The starting design was a 117-residue nanobody (VHH) that sat against strands and neighbouring loops of its target, an ABC-type transport auxiliary lipoprotein component domain-containing protein from Skermanella.

Target sequence: MAKFTWGLLLVIPLVAGCAETRPPPNLHVLSSLPRDAASGPGSPAAARGPVVGVEQANIPEYLDRPEIVVRTSANTLELTQGDRWGQRLQGDVTRVVADNLRGLLPSDNVFVLPLRRREMVAMTVGVDITSFERDASGNAVLNAYWTVLDGQTEAVRAGARARYVEPVEGEGADATVAAMTRTLASLSRDIAAGIKRAGSRK

Starting nanobody sequence: EVQLVESGGGLVQPGRSLTLSCAASGFTEFIPYVGWYRQAPGKQRELVAAIIVESTKYADSVKGRFTISRDNAKNSIYLQMNSLRPEDTALYYCAAYEISIDVKTYWGQGTQVTVSS

Here is the predicted structure of the unmutated complex.
């Protein structure tokens, strides 16, 4: 009769229950554009291309959180339950823009700032996001300003105020993040075009 | 038509303060990038301070001494210059960048700041 140890088993279920009161969230990241083989690394010209620095993007305070934000009306936001950013949104936007530019420009030398050797920076890219979420109409909407500064004088060489709209295709946070990814691709294409125009002017 | 007009320059002793003003007119929409630049004799024009949308940027040589601000109701940009040094002597320019398909840059005529004993 060695079954009087059941008191220890009651403690185990209670600990297990407390440890698993909520399932872990699904984690989401933004994605970069597929690389164009014609623009890929290994080109001697791309390896010697001008250095482009990407500043950390500015995002509004309401987006600076782990939850994925959805706009349900003009003045109402909701936070996703069970779905979160896999890393800080600010850093993820910055990374994706830099990665996209590296694929879109004839230069492999696109880096997130700061750099130790700042004298090598030909141009810097700034992104100032004013809104970036799924709206009530079922679209991912990105509103942003972007700028290209001369790396030495810091004069503005290119820039725009921009709005990108992509339909959310499907359900759930994955479809929302996929549409948000496509808005960043459009932003990155505009920045790349601006850099190319600035590079062909003195 | 677009105009930028600087004022507030002058001769001051080291350690004193000046406030530069830039009156902007003729813009049809909000201008997200405005700044102050300076050029000393024989040197390139350099950024002093800028407002980019909601962010500010300062040259390292002026951080903690100079403050840029704007008053959108008056269409004015200001540079508060404290603890002035002889190396701050320069022609100071207001700049605005109208952002569309292409960037269009507007400069003022400049206001001289001279810091000497």
């Amino acid at each position: 009769m060695a079954k009087f140890t059941w008191g220890l088993l009651l403690v185990i279920p209670l600990v297990a229950g407390c440890a698993e009161t909520r399932p872990p969230p699904n984690l989401h990241v933004l994605s970069s554009l597929p690389r164009d083989a014609a623009s890929g690394p290994g080109s001697p010209a791309a390896a010697r291309g001008p250095v482009v620095g990407v500043e950390q993007a500015n995002i509004p305070e309401y987006l600076d959180r782990p939850e994925i934000v959805v706009r349900t009306s003009a003045n109402t936001l909701e936070l996703t339950q069970g779905d979160r950013w896999g890393q800080r949104l600010q850093g993820d936007v910055t990374r994706v823009v830099a990665d996209n530019l590296r694929g879109l420009l004839p230069s492999d030398n696109v880096f997130v700032l700061p750099l130790r050797r700042r004298e090598m920076v030909a141009m810097t890219v700034g992104v100032d996001i004013t809104s970036f979420e799924r709206d009530a109409s079922g679209n991912a909407v990105l509103n942003a300003y972007w700028t290209v500064l001369d790396g030495q004088t810091e004069a503005v060489r290119a820039g725009a105020r921009a709005r990108y709209v992509e339909p959310v295709e499907g359900e759930g946070a994955d479809a929302t993040v996929a549409a948000m990814t496509r808005t960043l691709a459009s932003l990155s294409r505009d920045i790349a075009a601006g850099i190319k125009r600035a590079g062909s002017r003195k | 038509e677009v105009q930028l007009v600087e004022s507030g320059g002058g001769l001051v002793q080291p350690g004193r303060s000046l406030t530069l003003s830039c009156a902007a007119s003729g813009f049809t929409e909000f201008i997200p990038y405005v700044g102050w630049y300076r050029q000393a004799p024989g040197k390139q024009r350099e950024l002093v301070a800028a407002i980019i949308v909601e962010s500010t940027k300062y040259a390292d040589s002026v951080k903690g001494r100079f403050t840029i601000s704007r008053d959108n109701a008056k269409n004015s940009i200001y540079l508060q210059m404290n603890s002035l040094r002889p190396e701050d002597t320069a022609l100071y320019y207001c700049a605005a960048y109208e952002i569309s398909i292409d960037v269009k840059t507007y400069w003022g005529q400049g206001t001289q700041v001279t810091v000497s004993s």

All structures and binding effects described here, however plausible, were computed rather than measured. Residues are numbered sequentially along each chain, without an antibody numbering scheme.

The nanobody's CDR3 lay along the target stretch from Val156 to Ala160, touching it through Tyr97, Ile99 and Val103, while the backbone of Ile101 hydrogen-bonded to target Arg197. Pro32 in CDR1 and Val53 in CDR2 rested on target Tyr145. Target Glu154, in a loop, was a focal point: binder Tyr33 and Tyr37 hydrogen-bonded to its backbone, Leu47 lay against it, and Lys57 formed salt bridges with it and with target Glu55. This design was the first running best.

## Trial 1: Ser55→Asn

The mutation was Ser55→Asn in CDR2, and the predicted verdict was neutral for binding. Serine had only grazed target Asn58 and Asp128. The longer asparagine settled against Asn58 and hydrogen-bonded to Asp128, but binder Val53 lost its contact with that same aspartate. The gain and loss may have cancelled, and the mutation was not kept.

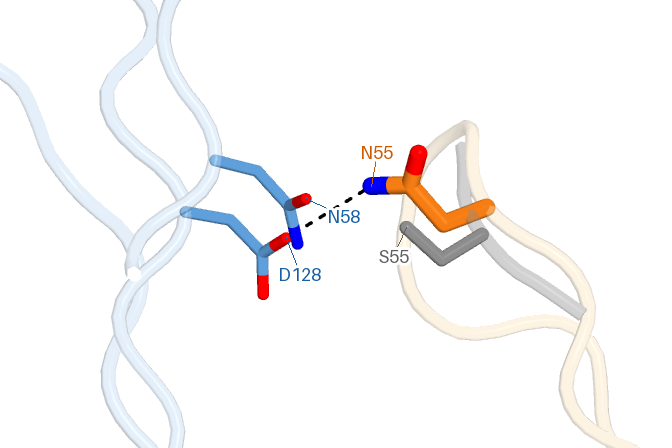
Ser55→Asn beside target Asn58 and Asp128, with the old side chain in gray, the new one in orange and target residues in blue. Throughout, dashed lines are the polar contacts of just the one model drawn; the discussion ignores those that don't recur across predictions.

## Trial 2: Tyr33→Phe and Ile99→Val

Tyr33→Phe in CDR1 with Ile99→Val in CDR3 was flagged as probably indistinguishable from the running best in predicted binding. Without its hydroxyl, residue 33 lost the hydrogen bond to the backbone of target Glu154, and its ring met Thr147 instead of Val156. The smaller valine preserved isoleucine's contacts with target Gly159 and Ala160. The hydrogen bond therefore seemed dispensable in this pairing, though neither mutation was retained.

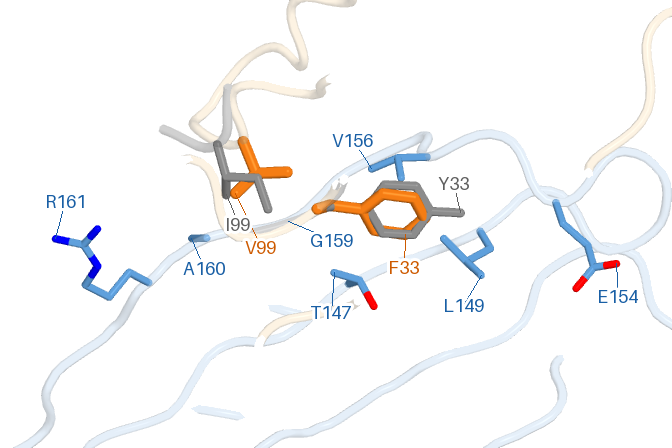
Tyr33→Phe and Ile99→Val among target residues including Thr147, Glu154, Val156, Gly159 and Ala160.

## Trial 3: Val53→Pro, Ser100→Tyr and Asp102→Asn

In simulations of the complex, the variant with Val53→Pro in CDR2 and Ser100→Tyr and Asp102→Asn in CDR3 was predicted to bind far less favorably than the running best. Previously, Val53 had leaned on target Asp128 and Tyr145, Ser100 had brushed Gly159 and Ala160, and Asp102 had lacked a stable partner. The variant could not be placed reliably, leaving no new contacts to interpret. Proline may have distorted CDR2, or tyrosine may have crowded the target strand, but no single mutation could be blamed. All were dropped.

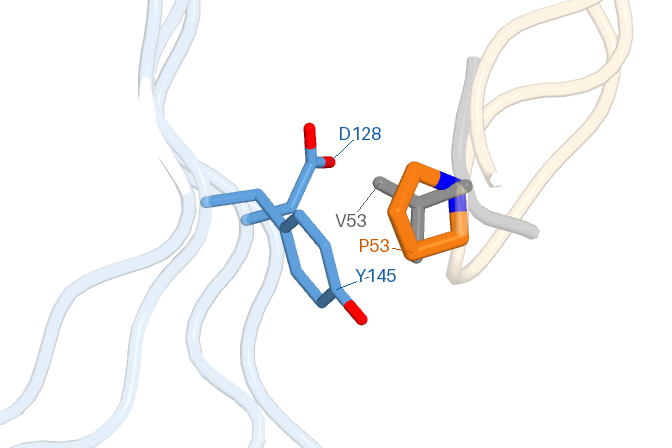
Val53→Pro with target Asp128 and Tyr145.

## Trial 4: Ser55→Thr and Ser100→Asp

For Ser55→Thr in CDR2 with Ser100→Asp in CDR3, the computed verdict was neutral for binding. Threonine turned a glancing contact with target Asn58 into a hydrogen bond, while aspartate, like the serine it replaced, only skimmed target Gly159 and Ala160. Again, a new hydrogen bond from position 55 came with no evident advantage, and the starting design stayed in place.

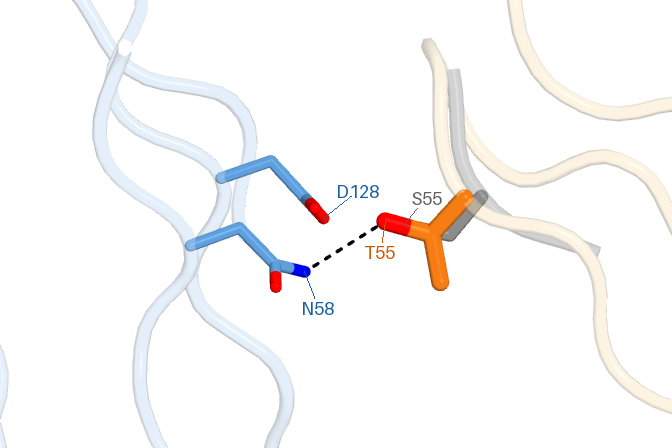
Ser55→Thr with target Asn58 and Asp128.

## Trial 5: Ile99→Glu

The prediction flagged Ile99→Glu in CDR3 as probably looser than the running best. Isoleucine had covered target Gly159 and Ala160, and the variant gave no trustworthy arrangement of the complex. Glycine and alanine offer no positive charge to compensate for stripping water from a carboxylate, so this patch likely preferred a nonpolar partner. The mutation was discarded.

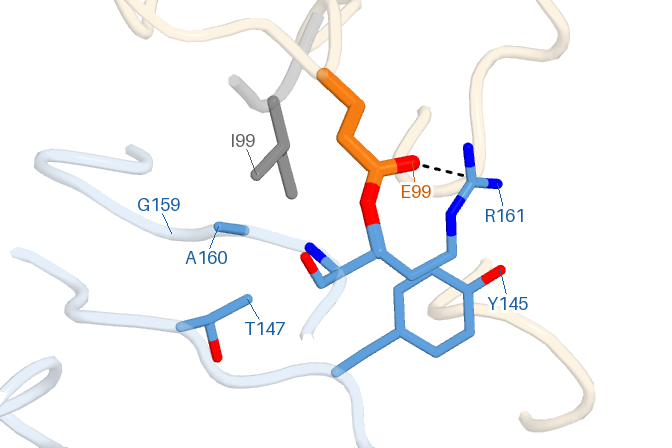
Ile99→Glu with target Tyr145, Thr147, Gly159, Ala160 and Arg161.

## Trial 6: Glu29→Gln

In simulations, the CDR1 variant Glu29→Gln was computed to bind about as favorably as the running best. Glutamate had made only marginal contact with target Arg161, and the uncharged glutamine made no lasting contact. Any attraction between the opposite charges apparently mattered little at this edge of the interface, and Glu29 remained.

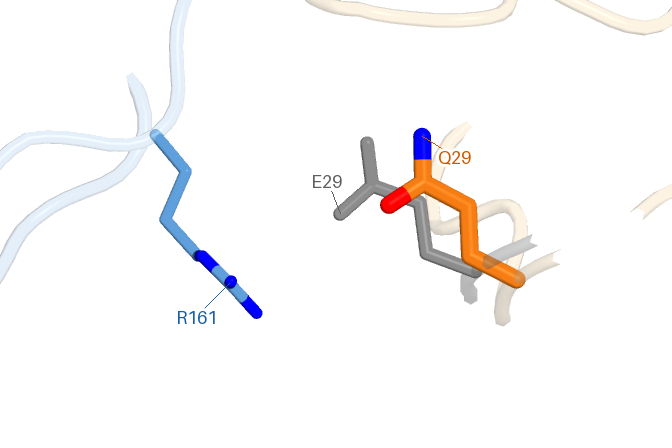
Glu29→Gln with target Arg161.

## Trial 7: Tyr97→Val

The mutation was Tyr97→Val in CDR3, and the predicted verdict was stabilizing for binding. Valine touched target Val156 just as tyrosine had. Elsewhere, binder Tyr37 gained packing against target Glu154, while binder Val53 lost its contact with Asp128. A compact hydrophobic side chain may have served Val156 adequately while letting the framework settle against the target loop. This variant became the running best.

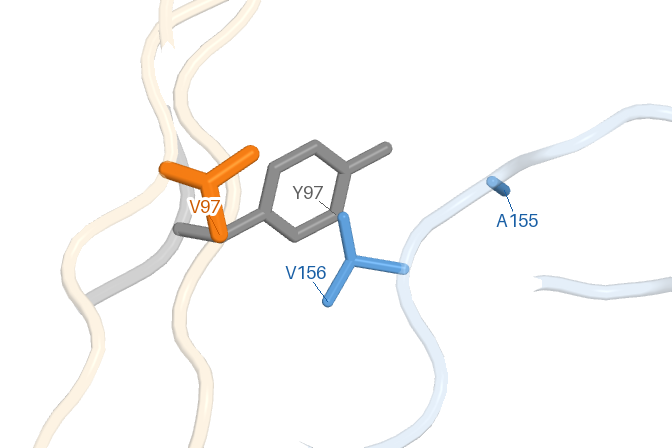
Tyr97→Val with target Ala155 and Val156.

## Trial 8: Val53→Ala and Ser55→Asn

The CDR2 pair Val53→Ala and Ser55→Asn was flagged as probably tighter than the running best in modelled binding. Alanine maintained valine's contact with target Tyr145. Ser55 had by now been hydrogen-bonding to target Asn58 and Asp128; asparagine kept a bond to Asp128 and rested against Asn58.

Ser55→Asn alone had been neutral in the starting design, so the benefit could have come from alanine, from the pairing, or from asparagine behaving differently once Val97 was present. Both mutations were carried forward.

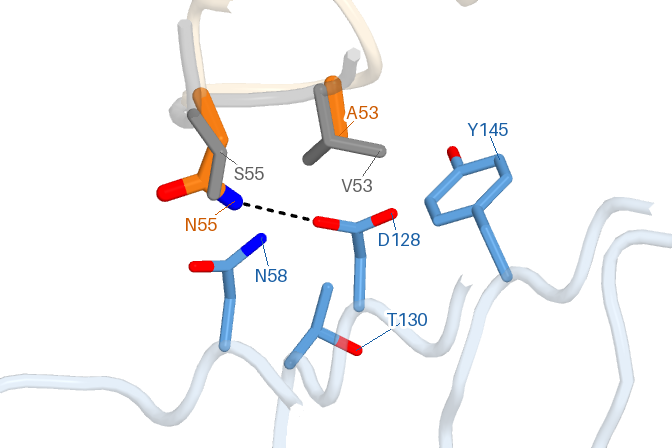
Val53→Ala and Ser55→Asn with target Asn58, Asp128, Thr130 and Tyr145.

## Trial 9: Ile99→Phe

In the simulated complex, the CDR3 variant Ile99→Phe was predicted to bind more favorably than the running best. Phenylalanine still covered target Gly159 and Ala160 and also reached Tyr145, while binder Ile52 gained a contact with target Asp128. Small residues leave a strand's surface open, and a broad aromatic ring plausibly filled that space while bridging to the tyrosine. Phe99 joined the running best.

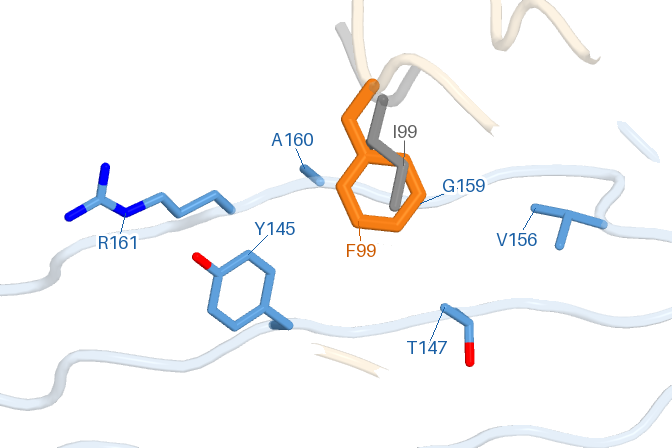
Ile99→Phe among target residues including Tyr145, Gly159 and Ala160.

## Trial 10: Asn55→Tyr and Phe99→Tyr

For Asn55→Tyr in CDR2 with Phe99→Tyr in CDR3, the modelled verdict was neutral for binding. Tyr55 gave up asparagine's hydrogen bond to target Asp128 but spread over Asn58, Ile59, Asp128 and Ile129, bonding to the backbones of those isoleucines. Tyr99 kept phenylalanine's contacts and added packing and a hydrogen bond with target Thr147.

However, a backbone hydrogen bond that the running best had formed between binder Leu47 and target Thr153 disappeared. That loss, or the cost of burying hydroxyls, may have offset the additions. Neither mutation was kept.

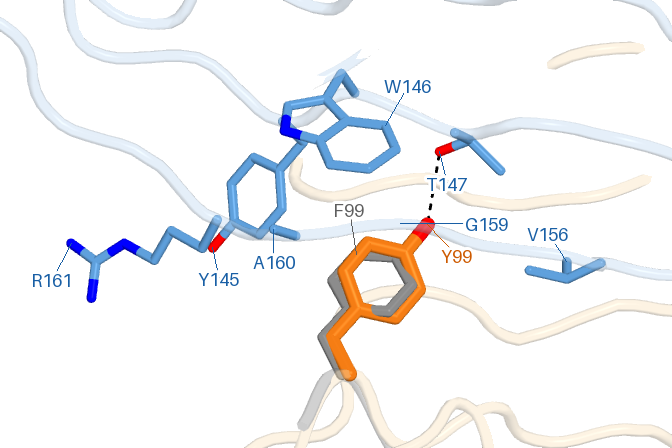
Phe99→Tyr among target residues including Tyr145, Thr147, Gly159 and Ala160.

## Trial 11: Ile52→Phe, Asn55→Asp and Phe99→Trp

Ile52→Phe and Asn55→Asp in CDR2, together with Phe99→Trp in CDR3, were flagged by the prediction as probably far looser than the running best. Ile52 and Asn55 had both contacted target Asp128, and Phe99 had spanned Tyr145, Gly159 and Ala160. No dependable bound structure emerged for the variant. Aspartate may have repelled Asp128, and either larger side chain may have overfilled its site, but these effects could not be separated. The running best was unchanged.

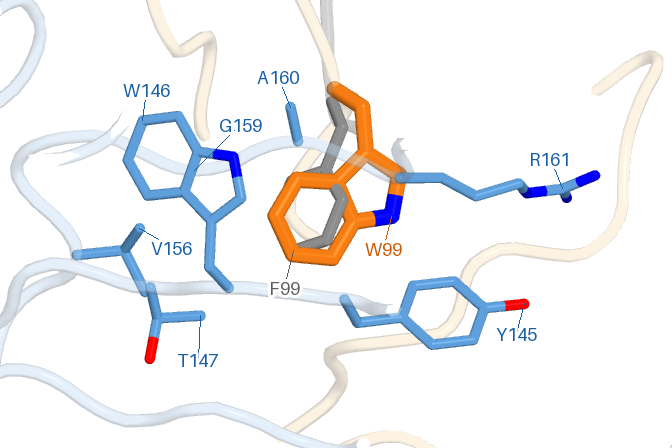
Phe99→Trp among target residues including Tyr145, Trp146, Gly159 and Ala160.

## Trial 12: Phe30→Asn, Ser100→Gly and Ile101→Glu

In simulations, the variant combining Phe30→Asn in CDR1 with Ser100→Gly and Ile101→Glu in CDR3 was computed to bind more favorably than the running best. Position 30 lost a faint contact with target Tyr145. Neither Ser100 nor Ile101 had a persistent target partner at this stage, and their replacements only brushed Gly159 and Arg197, respectively.

Such light contacts did not explain the gain. Glycine may have eased the loop's turn, or glutamate may have been drawn toward the arginine's positive charge. All three mutations were carried forward, with no individual credit.

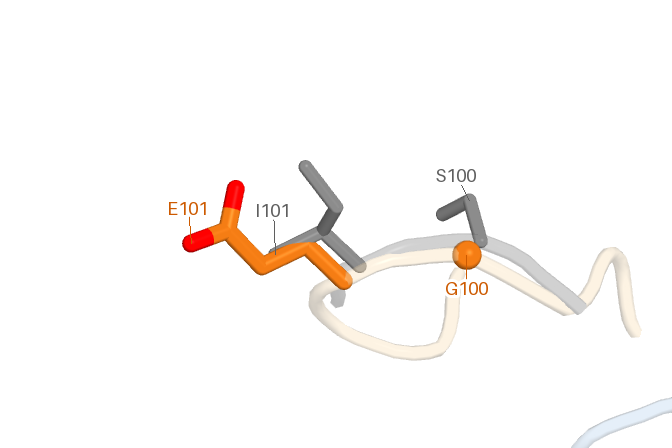
Ser100→Gly and Ile101→Glu, with no target residue near enough to be drawn.

## Trial 13: Asp102→Glu

The mutation was Asp102→Glu in CDR3, and the predicted verdict was neutral for binding. Aspartate had just reached target Arg201, whereas glutamate found no regular partner. Lengthening a peripheral side chain while preserving its charge seemed to matter little, and Asp102 stayed.

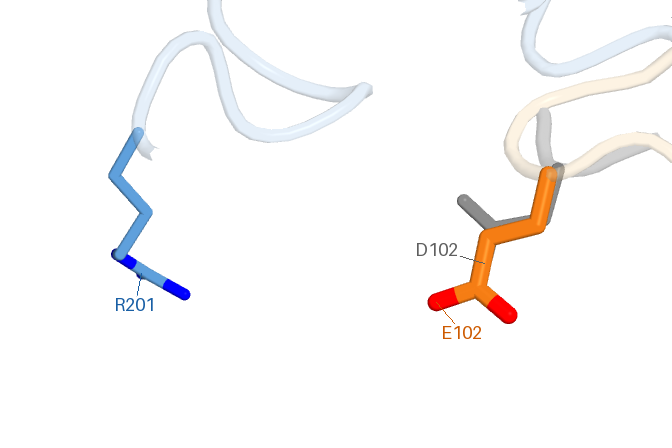
Asp102→Glu with target Arg201.

## Trial 14: Ile52→Phe

Tried alone, Ile52→Phe in CDR2 was flagged as probably looser than the running best in computed binding. Isoleucine had fitted against target Asp128 and Tyr145, and phenylalanine touched these plus Trp146 and Thr147. Wider contact did not mean a better fit, perhaps because the rigid ring strained an already filled site. The mutation was rejected, and it may also have contributed to the outcome of trial 11.

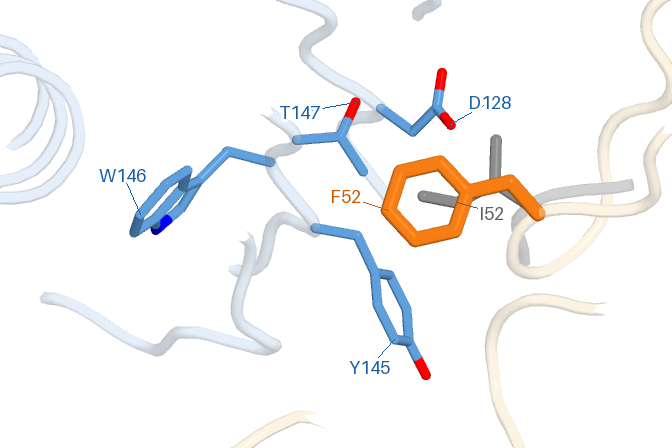
Ile52→Phe with target Asp128, Tyr145, Trp146 and Thr147.

## Trial 15: Lys57→His

In simulations of the complex, the CDR2 variant Lys57→His was predicted to bind less favorably than the running best. Lysine's salt bridges to target Glu55 and Glu154 vanished, and histidine held no stable contact in their place. The backbone hydrogen bond between binder Leu47 and target Thr153 was lost too. Shorter and mostly uncharged at neutral pH, histidine was probably unable to bridge the glutamates. Lys57 was retained.

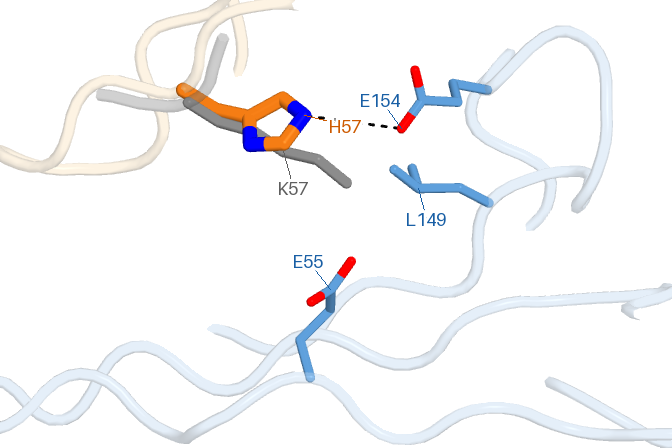
Lys57→His with target Glu55, Leu149 and Glu154.

## The overall best and what the target favored

The best design was the variant from trial 12, which ranked far above the start in predicted binding. It carried Phe30→Asn, Val53→Ala, Ser55→Asn, Tyr97→Val, Ile99→Phe, Ser100→Gly and Ile101→Glu, and its interface was modelled with confidence.

Final nanobody sequence: EVQLVESGGGLVQPGRSLTLSCAASGFTENIPYVGWYRQAPGKQRELVAAIIAENTKYADSVKGRFTISRDNAKNSIYLQMNSLRPEDTALYYCAAVEFGEDVKTYWGQGTQVTVSS

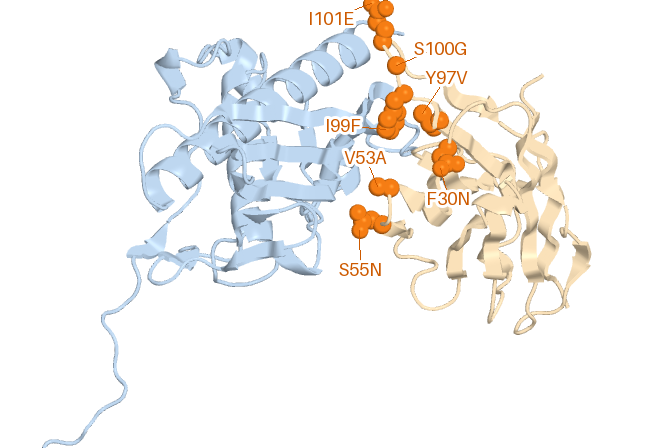
The whole final complex, with the target in pale blue, the binder in pale orange and side chains that differ from the start as orange spheres.

The predictions favored a hydrophobic CDR3 face along target Val156 to Ala160: a compact valine at binder position 97, the unchanged Val103, and phenylalanine at 99, which in the final design also reached target Tyr145 and Thr147. In CDR2, they favored modest nonpolar side chains at 52 and 53 against target Tyr145, an uncharged hydrogen-bonding residue at 55 beside Asn58 and Asp128, and a long, positive side chain at 57 for Glu55 and Glu154. Binder Pro32 and Tyr33 added packing, while framework Tyr37, Gln44 and Leu47, which were never varied, held the target loop from Thr153 to Ala155.

The predictions argued against a negative charge at binder position 99, a bulky ring at 52 and loss of the positive charge at 57. Proline at 53, aspartate at 55, tryptophan at 99 and tyrosine at 100 were suspect, though tested only in combinations. Overall, matching each side chain's size and charge to its site was favored over simply adding contacts.